Scientist: The target is a DUF4352 domain-containing protein from the Rhizobium/Agrobacterium group.

Target sequence: MMKHFAVFLMTTVLATNAQSAEEPVQGAKTWSYSCVKVTELENFKAEGPSFKINNLSVIEKKAFTAKPLTQLVVTFSVVNRSNENAYLSADVLALGKDSLPLAALSANPPFDLIAPGSTDTVKGDTFVQAGTLAKADLICYRFGGTALPETVAN

Starting minibinder: MELEELRRHFERVAKKRGYTEKQTRLLLAALDEIIEAIKKEEEEGGDYFVNKMSDNIALILVGDASYFFDFQGAVLKFSPDGYQRLARLNE

Predicted structure:
Amino acid sequence: MMKHFAVFLMTTVLATNAQSAEEPVQGAKTWSYSCVKVTELENFKAEGPSFKINNLSVIEKKAFTAKPLTQLVVTFSVVNRSNENAYLSADVLALGKDSLPLAALSANPPFDLIAPGSTDTVKGDTFVQAGTLAKADLICYRFGGTALPETVAN
Amino acid sequence: MELEELRRHFERVAKKRGYTEKQTRLLLAALDEIIEAIKKEEEEGGDYFVNKMSDNIALILVGDASYFFDFQGAVLKFSPDGYQRLARLNE
Repeated sequence: MMKHFAVFLMTTVLATNAQSAEEPVQGAKTWSYSCVKVTELENFKAEGPSFKINNLSVIEKKAFTAKPLTQLVVTFSVVNRSNENAYLSADVLALGKDSLPLAALSANPPFDLIAPGSTDTVKGDTFVQAGTLAKADLICYRFGGTALPETVAN
Repeated sequence: MELEELRRHFERVAKKRGYTEKQTRLLLAALDEIIEAIKKEEEEGGDYFVNKMSDNIALILVGDASYFFDFQGAVLKFSPDGYQRLARLNE
């Protein structure tokens, strides 16, 4: 493994400069995910040939259940920059200390397709134990779709 | 979610994704380990929690451990002592 840098990026996303984490690796990086710090979500941007992705929001909302649960809600905006209908989804993880996964969910557009030139909101949610977002250090994501962004700007 | 429903979901995902027999066996073996961990946790008065699952990923929390399923990659267990790959699903 690359011992002079350790960054949890595993695929065709931006070239990574590993922070010198231990060679024992960071499980999230072996999953083809890119990550952003929770404190830096407002700086999130991702751009590829057919998509521009921004406005990542992660919030924890009350859930009206009998258990002490809340709802972790992830949203982001997707601009379809292509001349065709397109689809984009995301798998999202919230990681805590030492890259411990605290929550996982998938986010999808409300309809199957995003029209050419259009912007849509991609949203996903899941129940979590109350206080999960406060424990999170990283939000990690992997996009899927008909025009997959090959580069994730961070 | 009851444990049998959890197994049926994983079997459904394996079929939908076209897993080979080996990949299916590896996934279900990892799930069996987690089911045993859940039973042990409940016997000790603890609890488990299943995130909303999708065809792409799942996360199961059992005590202080987190079991992450990436159905196109691997199954990983995370605990205070580090992490462990329980199965590799992309081969």

Colleague: All structures and binding effects here are computed, not measured.

Scientist: Should I57→W/Y83→L be avoided in the binder?

Colleague: Yes, predicted binding drops sharply. The binder's I57 packs against target D91, A104 and L105, and its Y83 against target G27. The variant has no reliable pose. Tryptophan may be too bulky, but either change could be responsible.

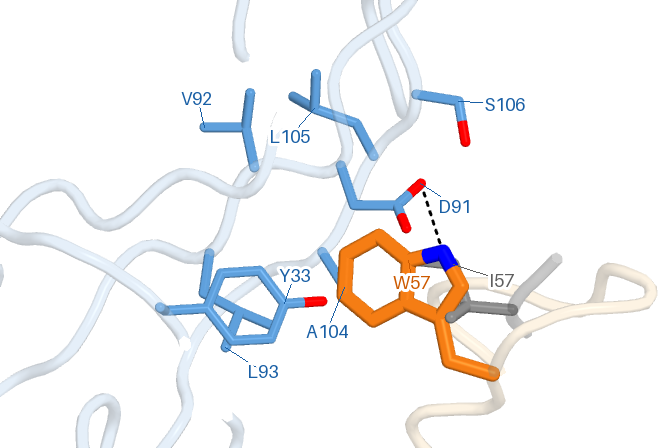
I57→W near target D91, A104 and L105, with the old side chain gray, the new one orange and target residues blue. Each close-up shows one of several predicted models, with close polar atoms joined by dashes; some don't hold up in repeat predictions, and the text doesn't count them.

Scientist: Is N51→V/I57→E likely to make the binder stickier?

Colleague: No, likely far less sticky, with no dependable placement. Valine cannot make N51's side-chain hydrogen bonds, and N51 bonds to the target backbone at A104 and F127. Glutamate may also repel the target's D91.

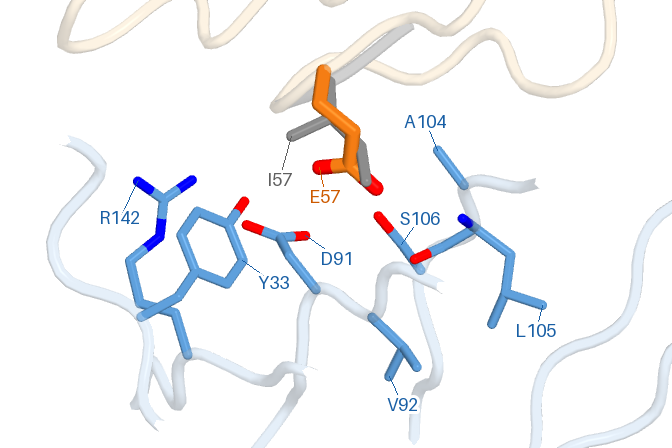
I57→E near target D91 and A104, overlaid on the earlier pose.

Scientist: Does S66→F hurt binding?

Colleague: Yes, badly, in the prediction. S66 sits against target L100 and P101, hydrogen-bonding to the latter's backbone. No convincing pose remains, suggesting this spot needs a small polar residue.

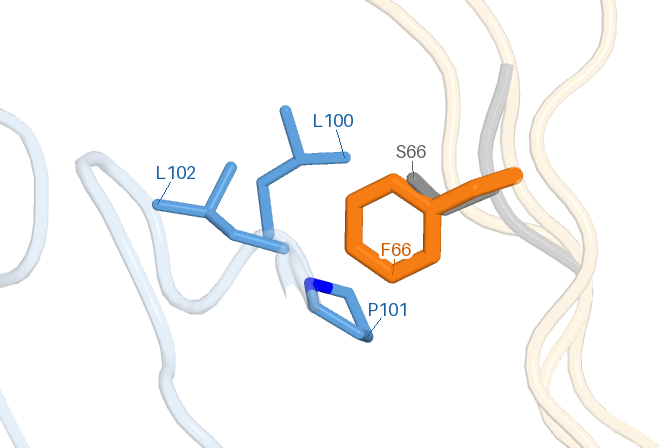
S66→F near target L100 and P101, overlaid on the earlier pose.

Scientist: Should I expect F78→N to boost binding?

Colleague: No, expect a steep decline. F78 lies against target G27, W31 and P101. Small, polar asparagine probably cannot cover that nonpolar patch, and the pose becomes uncertain.

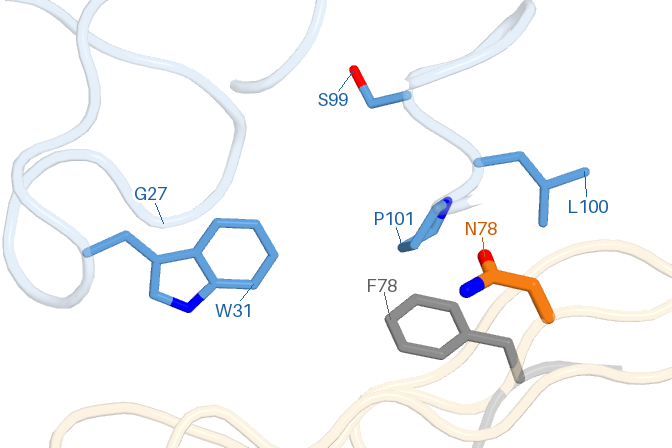
F78→N near target G27, W31 and P101.

Scientist: Would S66→Q/F68→Y bind better or worse than the current lead?

Colleague: Worse, as modelled. Q66 trades target L100 and P101 for a hydrogen bond to T126. Y68 leaves target W31 and L93 to touch A104 and bond with Y33. The binder shifts and N51 loses both backbone bonds, which the new contacts apparently cannot offset.

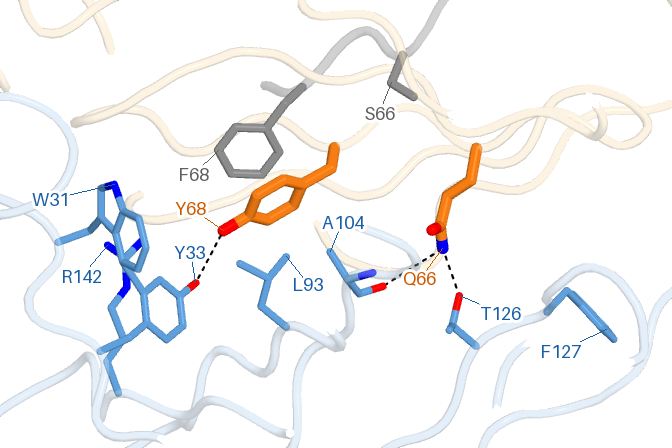
S66→Q/F68→Y with target W31, Y33, A104 and T126.

Scientist: Is it correct that F68→Y/D70→Y outperforms the current lead?

Colleague: No, it is predicted to underperform greatly, with no trustworthy pose. Tyrosine cannot keep D70's salt bridge to target R142, and the added hydroxyl at 68 may suit the nonpolar surroundings poorly.

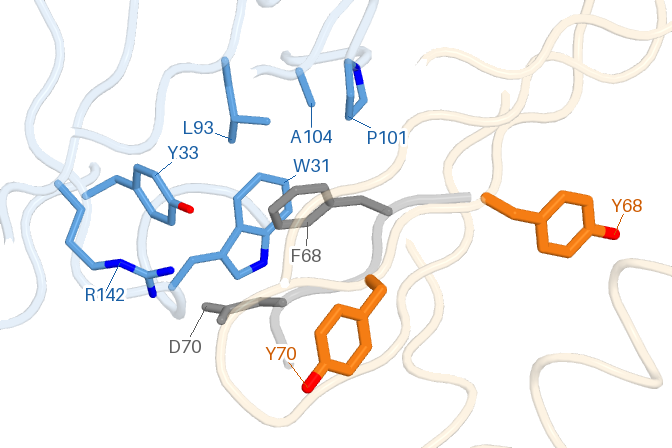
F68→Y/D70→Y near target W31, L93 and R142, overlaid on the earlier pose.

Scientist: Should L76→M/F78→L be avoided?

Colleague: Yes, computed binding falls. The pose shifts, and M76 touches target W31 as L76 did. L78 keeps target P101 and gains L100, but loses G27 and W31, perhaps for want of a broad ring.

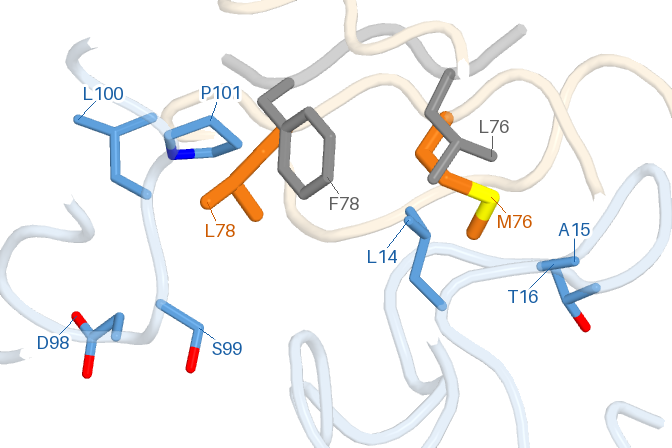
L76→M/F78→L with target L100 and P101.

Scientist: Is F68→D/F78→M likely to be stickier?

Colleague: No, likely much less sticky, and it cannot be placed reliably. Both rings that meet target W31 disappear, and aspartate would bring charge to a greasy surface.

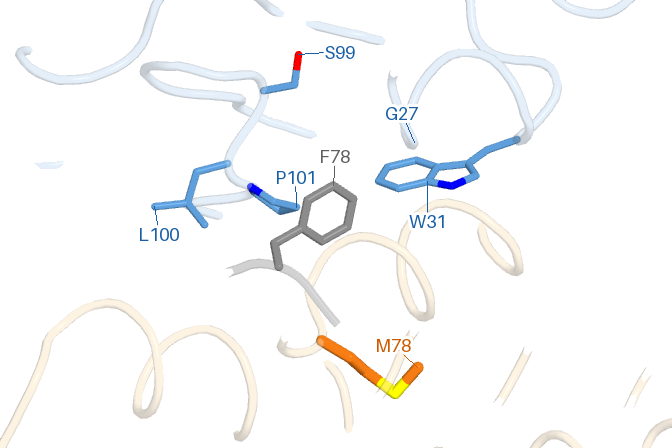
F78→M near target W31 and P101, overlaid on the earlier pose.

Scientist: Does I57→K/L59→V hurt binding?

Colleague: Yes, the predicted loss is large, leaving no credible pose. L59 covers the target strand from P101 to A104, where valine may fall short. Lysine could pair with target D91, but would replace nonpolar packing on A104 and L105.

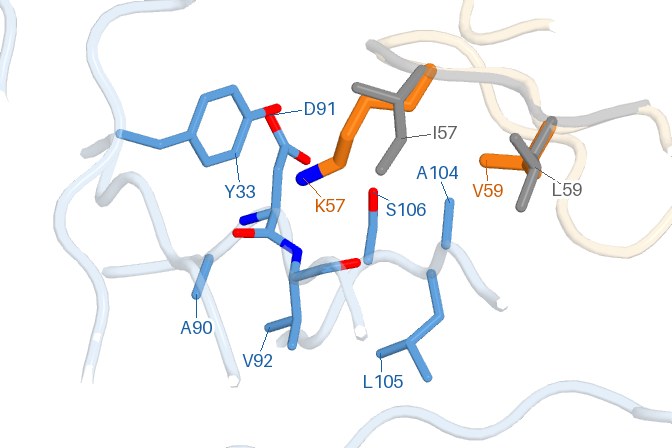
I57→K/L59→V near target D91, A104 and L105, overlaid on the earlier pose.

Scientist: Should I expect a boost from S54→R/R85→W?

Colleague: No, expect a decline. R54 rests on target S106, which S54 only grazed, and W85 reaches target W31, where R85 had no lasting contact. These added contacts don't explain the loss.

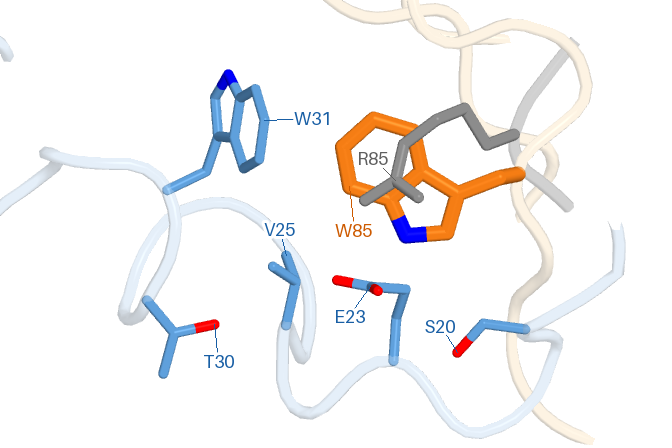
R85→W near target T30 and W31.

Scientist: Would L76→V/R85→L bind better or worse?

Colleague: Worse than the current lead, by prediction. The shorter V76 loses target W31, a plausible cause, while position 85 still has no stable contact.

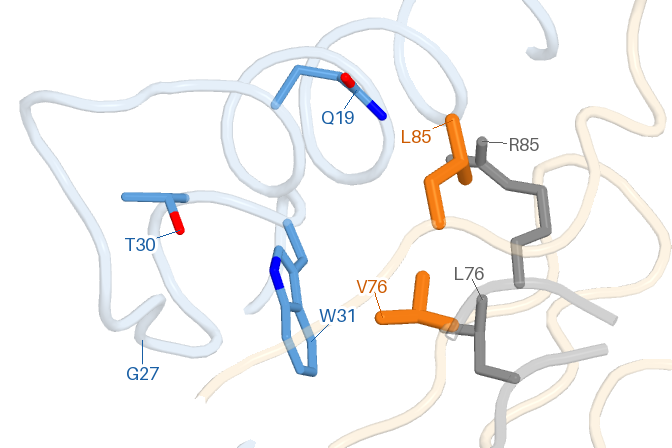
L76→V/R85→L near target G27, T30 and W31.

Scientist: Is it fair to say S54→A outperforms the current lead?

Colleague: No, its modelled binding is far weaker and its pose unresolved. That faint touch on target S106 hardly explains it; serine might help shape the binder's loop.

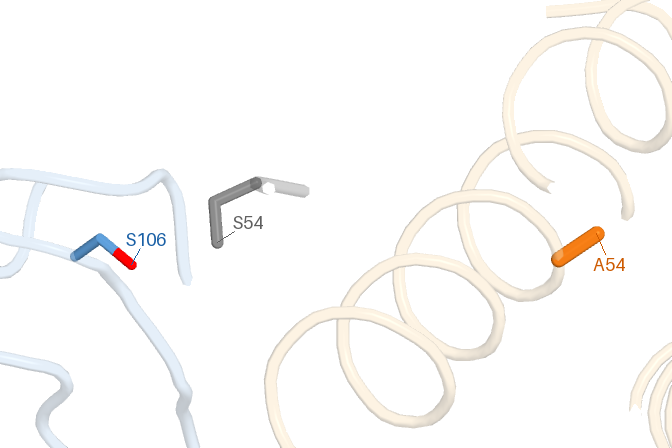
S54→A near target S106, overlaid on the earlier pose.

Scientist: Should F49→L/Y83→K be avoided?

Colleague: Not necessarily; it is predicted to be neutral. F49 packs against target L69, F127 and V128, whereas L49 just brushes F127, and K83 loses target G27. As the binder shifts, its Q84 gains target L100, while S66 and F78 lose packing on P101. Neither replaced ring seems essential, but the starting design remains the current lead.

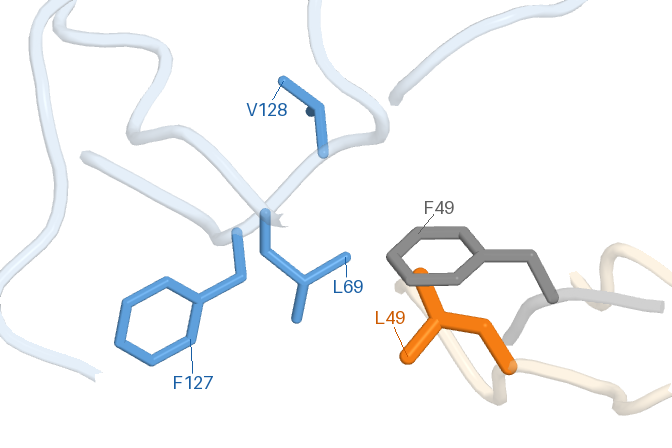
F49→L near target L69, F127 and V128.

Scientist: Is K52→R/D70→Y likely to be stickier?

Colleague: No, likely far less sticky, without a dependable pose. K52 rests against target T126, and arginine keeps its charge but adds bulk. Losing the salt bridge to target R142 is again a suspect, though this step doesn't isolate it.

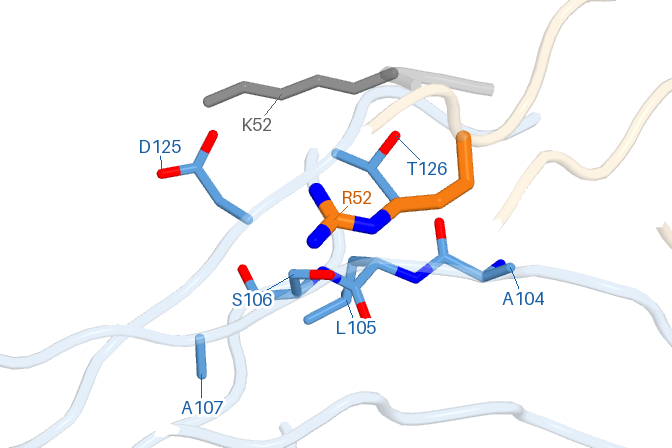
K52→R near target S106 and T126, overlaid on the earlier pose.

Scientist: Does G73→E hurt binding?

Colleague: No, it is predicted to help, and becomes the current lead. G73 had no consistent contact, while E73 meets target S32. The binder takes a different pose, so the gain may reflect that rearrangement more than this one contact.

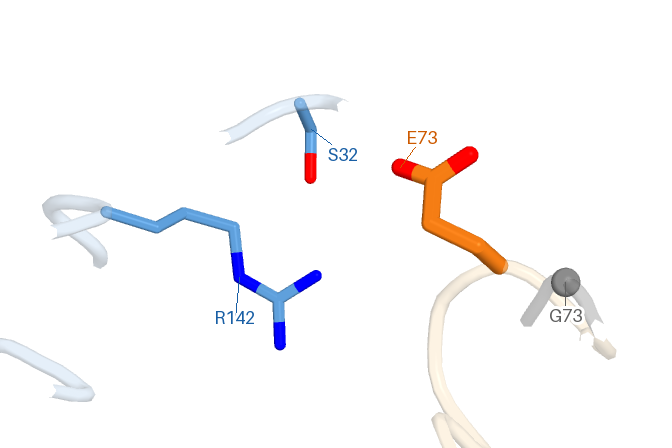
G73→E near target S32 and R142, with the old binder overlaid on the new pose.

Scientist: Should I expect F49→L/K77→L to boost binding further?

Colleague: Yes, a boost is likely, and both changes join G73→E in the current lead. In the new pose, K77 touches target W31, S99 and P101, bonding to S99's backbone. L77 keeps only W31 and P101, whose nonpolar rings plausibly prefer leucine. L49 gives up target L69 and just skims F127, and a shift takes E73 off target S32. Neither change can claim the gain alone.

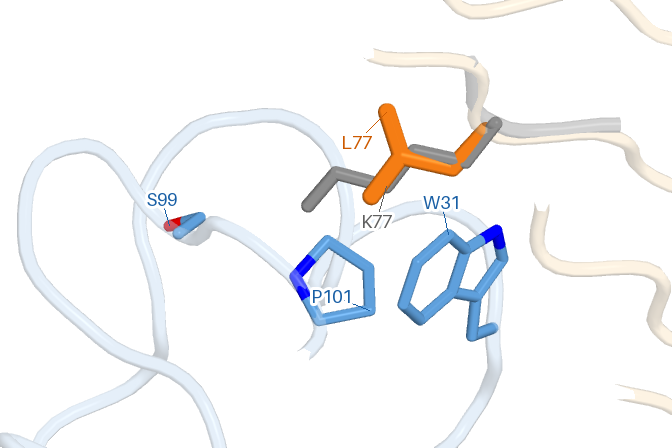
K77→L near target W31, S99 and P101.

Scientist: Would N56→S/P80→S bind better or worse than the current lead?

Colleague: Better, as computed, so both carry forward. S56 hydrogen-bonds to target D91 just as N56 did, and neither residue at 80 holds a contact. The contacts leave this gain unexplained.

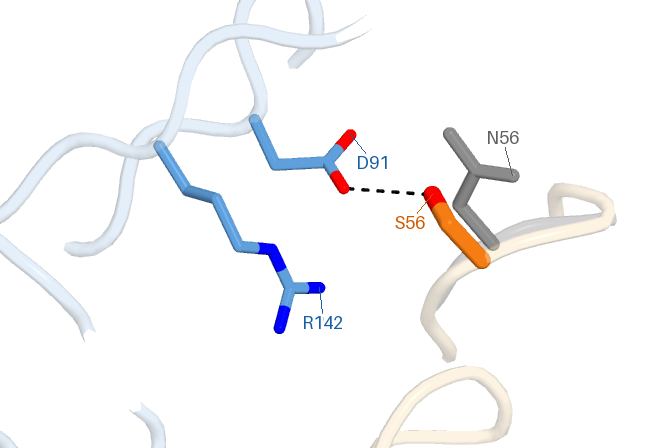
N56→S near target D91 and R142.

Scientist: Which design is best overall?

Colleague: The one with F49→L/N56→S/G73→E/K77→L/P80→S. It has a confidently modelled interface and is predicted to bind far better than the start.

Final sequence: MELEELRRHFERVAKKRGYTEKQTRLLLAALDEIIEAIKKEEEEGGDYLVNKMSDSIALILVGDASYFFDFQEAVLLFSSDGYQRLARLNE

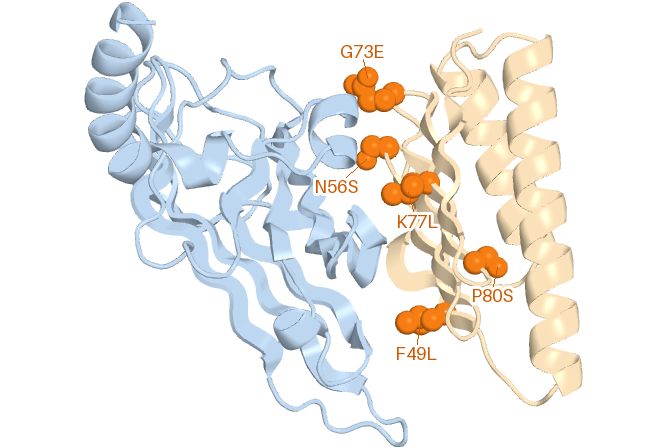
The final complex, with the target pale blue, the binder pale orange and changed side chains as orange spheres.

Scientist: What does this target want from a binder?

Colleague: The predictions favor nonpolar cover for the target's W31 and its strand around P101 to A104. In the final binder, F68 and L77 span W31 and P101, V75 and L86 add packing on W31, and L59 lies along the strand. Loop residue E73 also rests on W31, and I57 sits against target D91.

They also favor well-placed polar groups: binder N51 and S66 bonding to the target backbone, K52 to target S106, a small donor at 56 for target D91, and acidic D70 for target R142.

Avoid bulk at binder position 66, and be wary of replacing S54. Large or charged residues at 57, tyrosine at 70 and replacements for F68 also fare poorly in the predictions, though only in paired changes. An aromatic at 78 seems to matter in the starting pose, but that position is not among the final contacts, so recheck such preferences whenever the pose moves.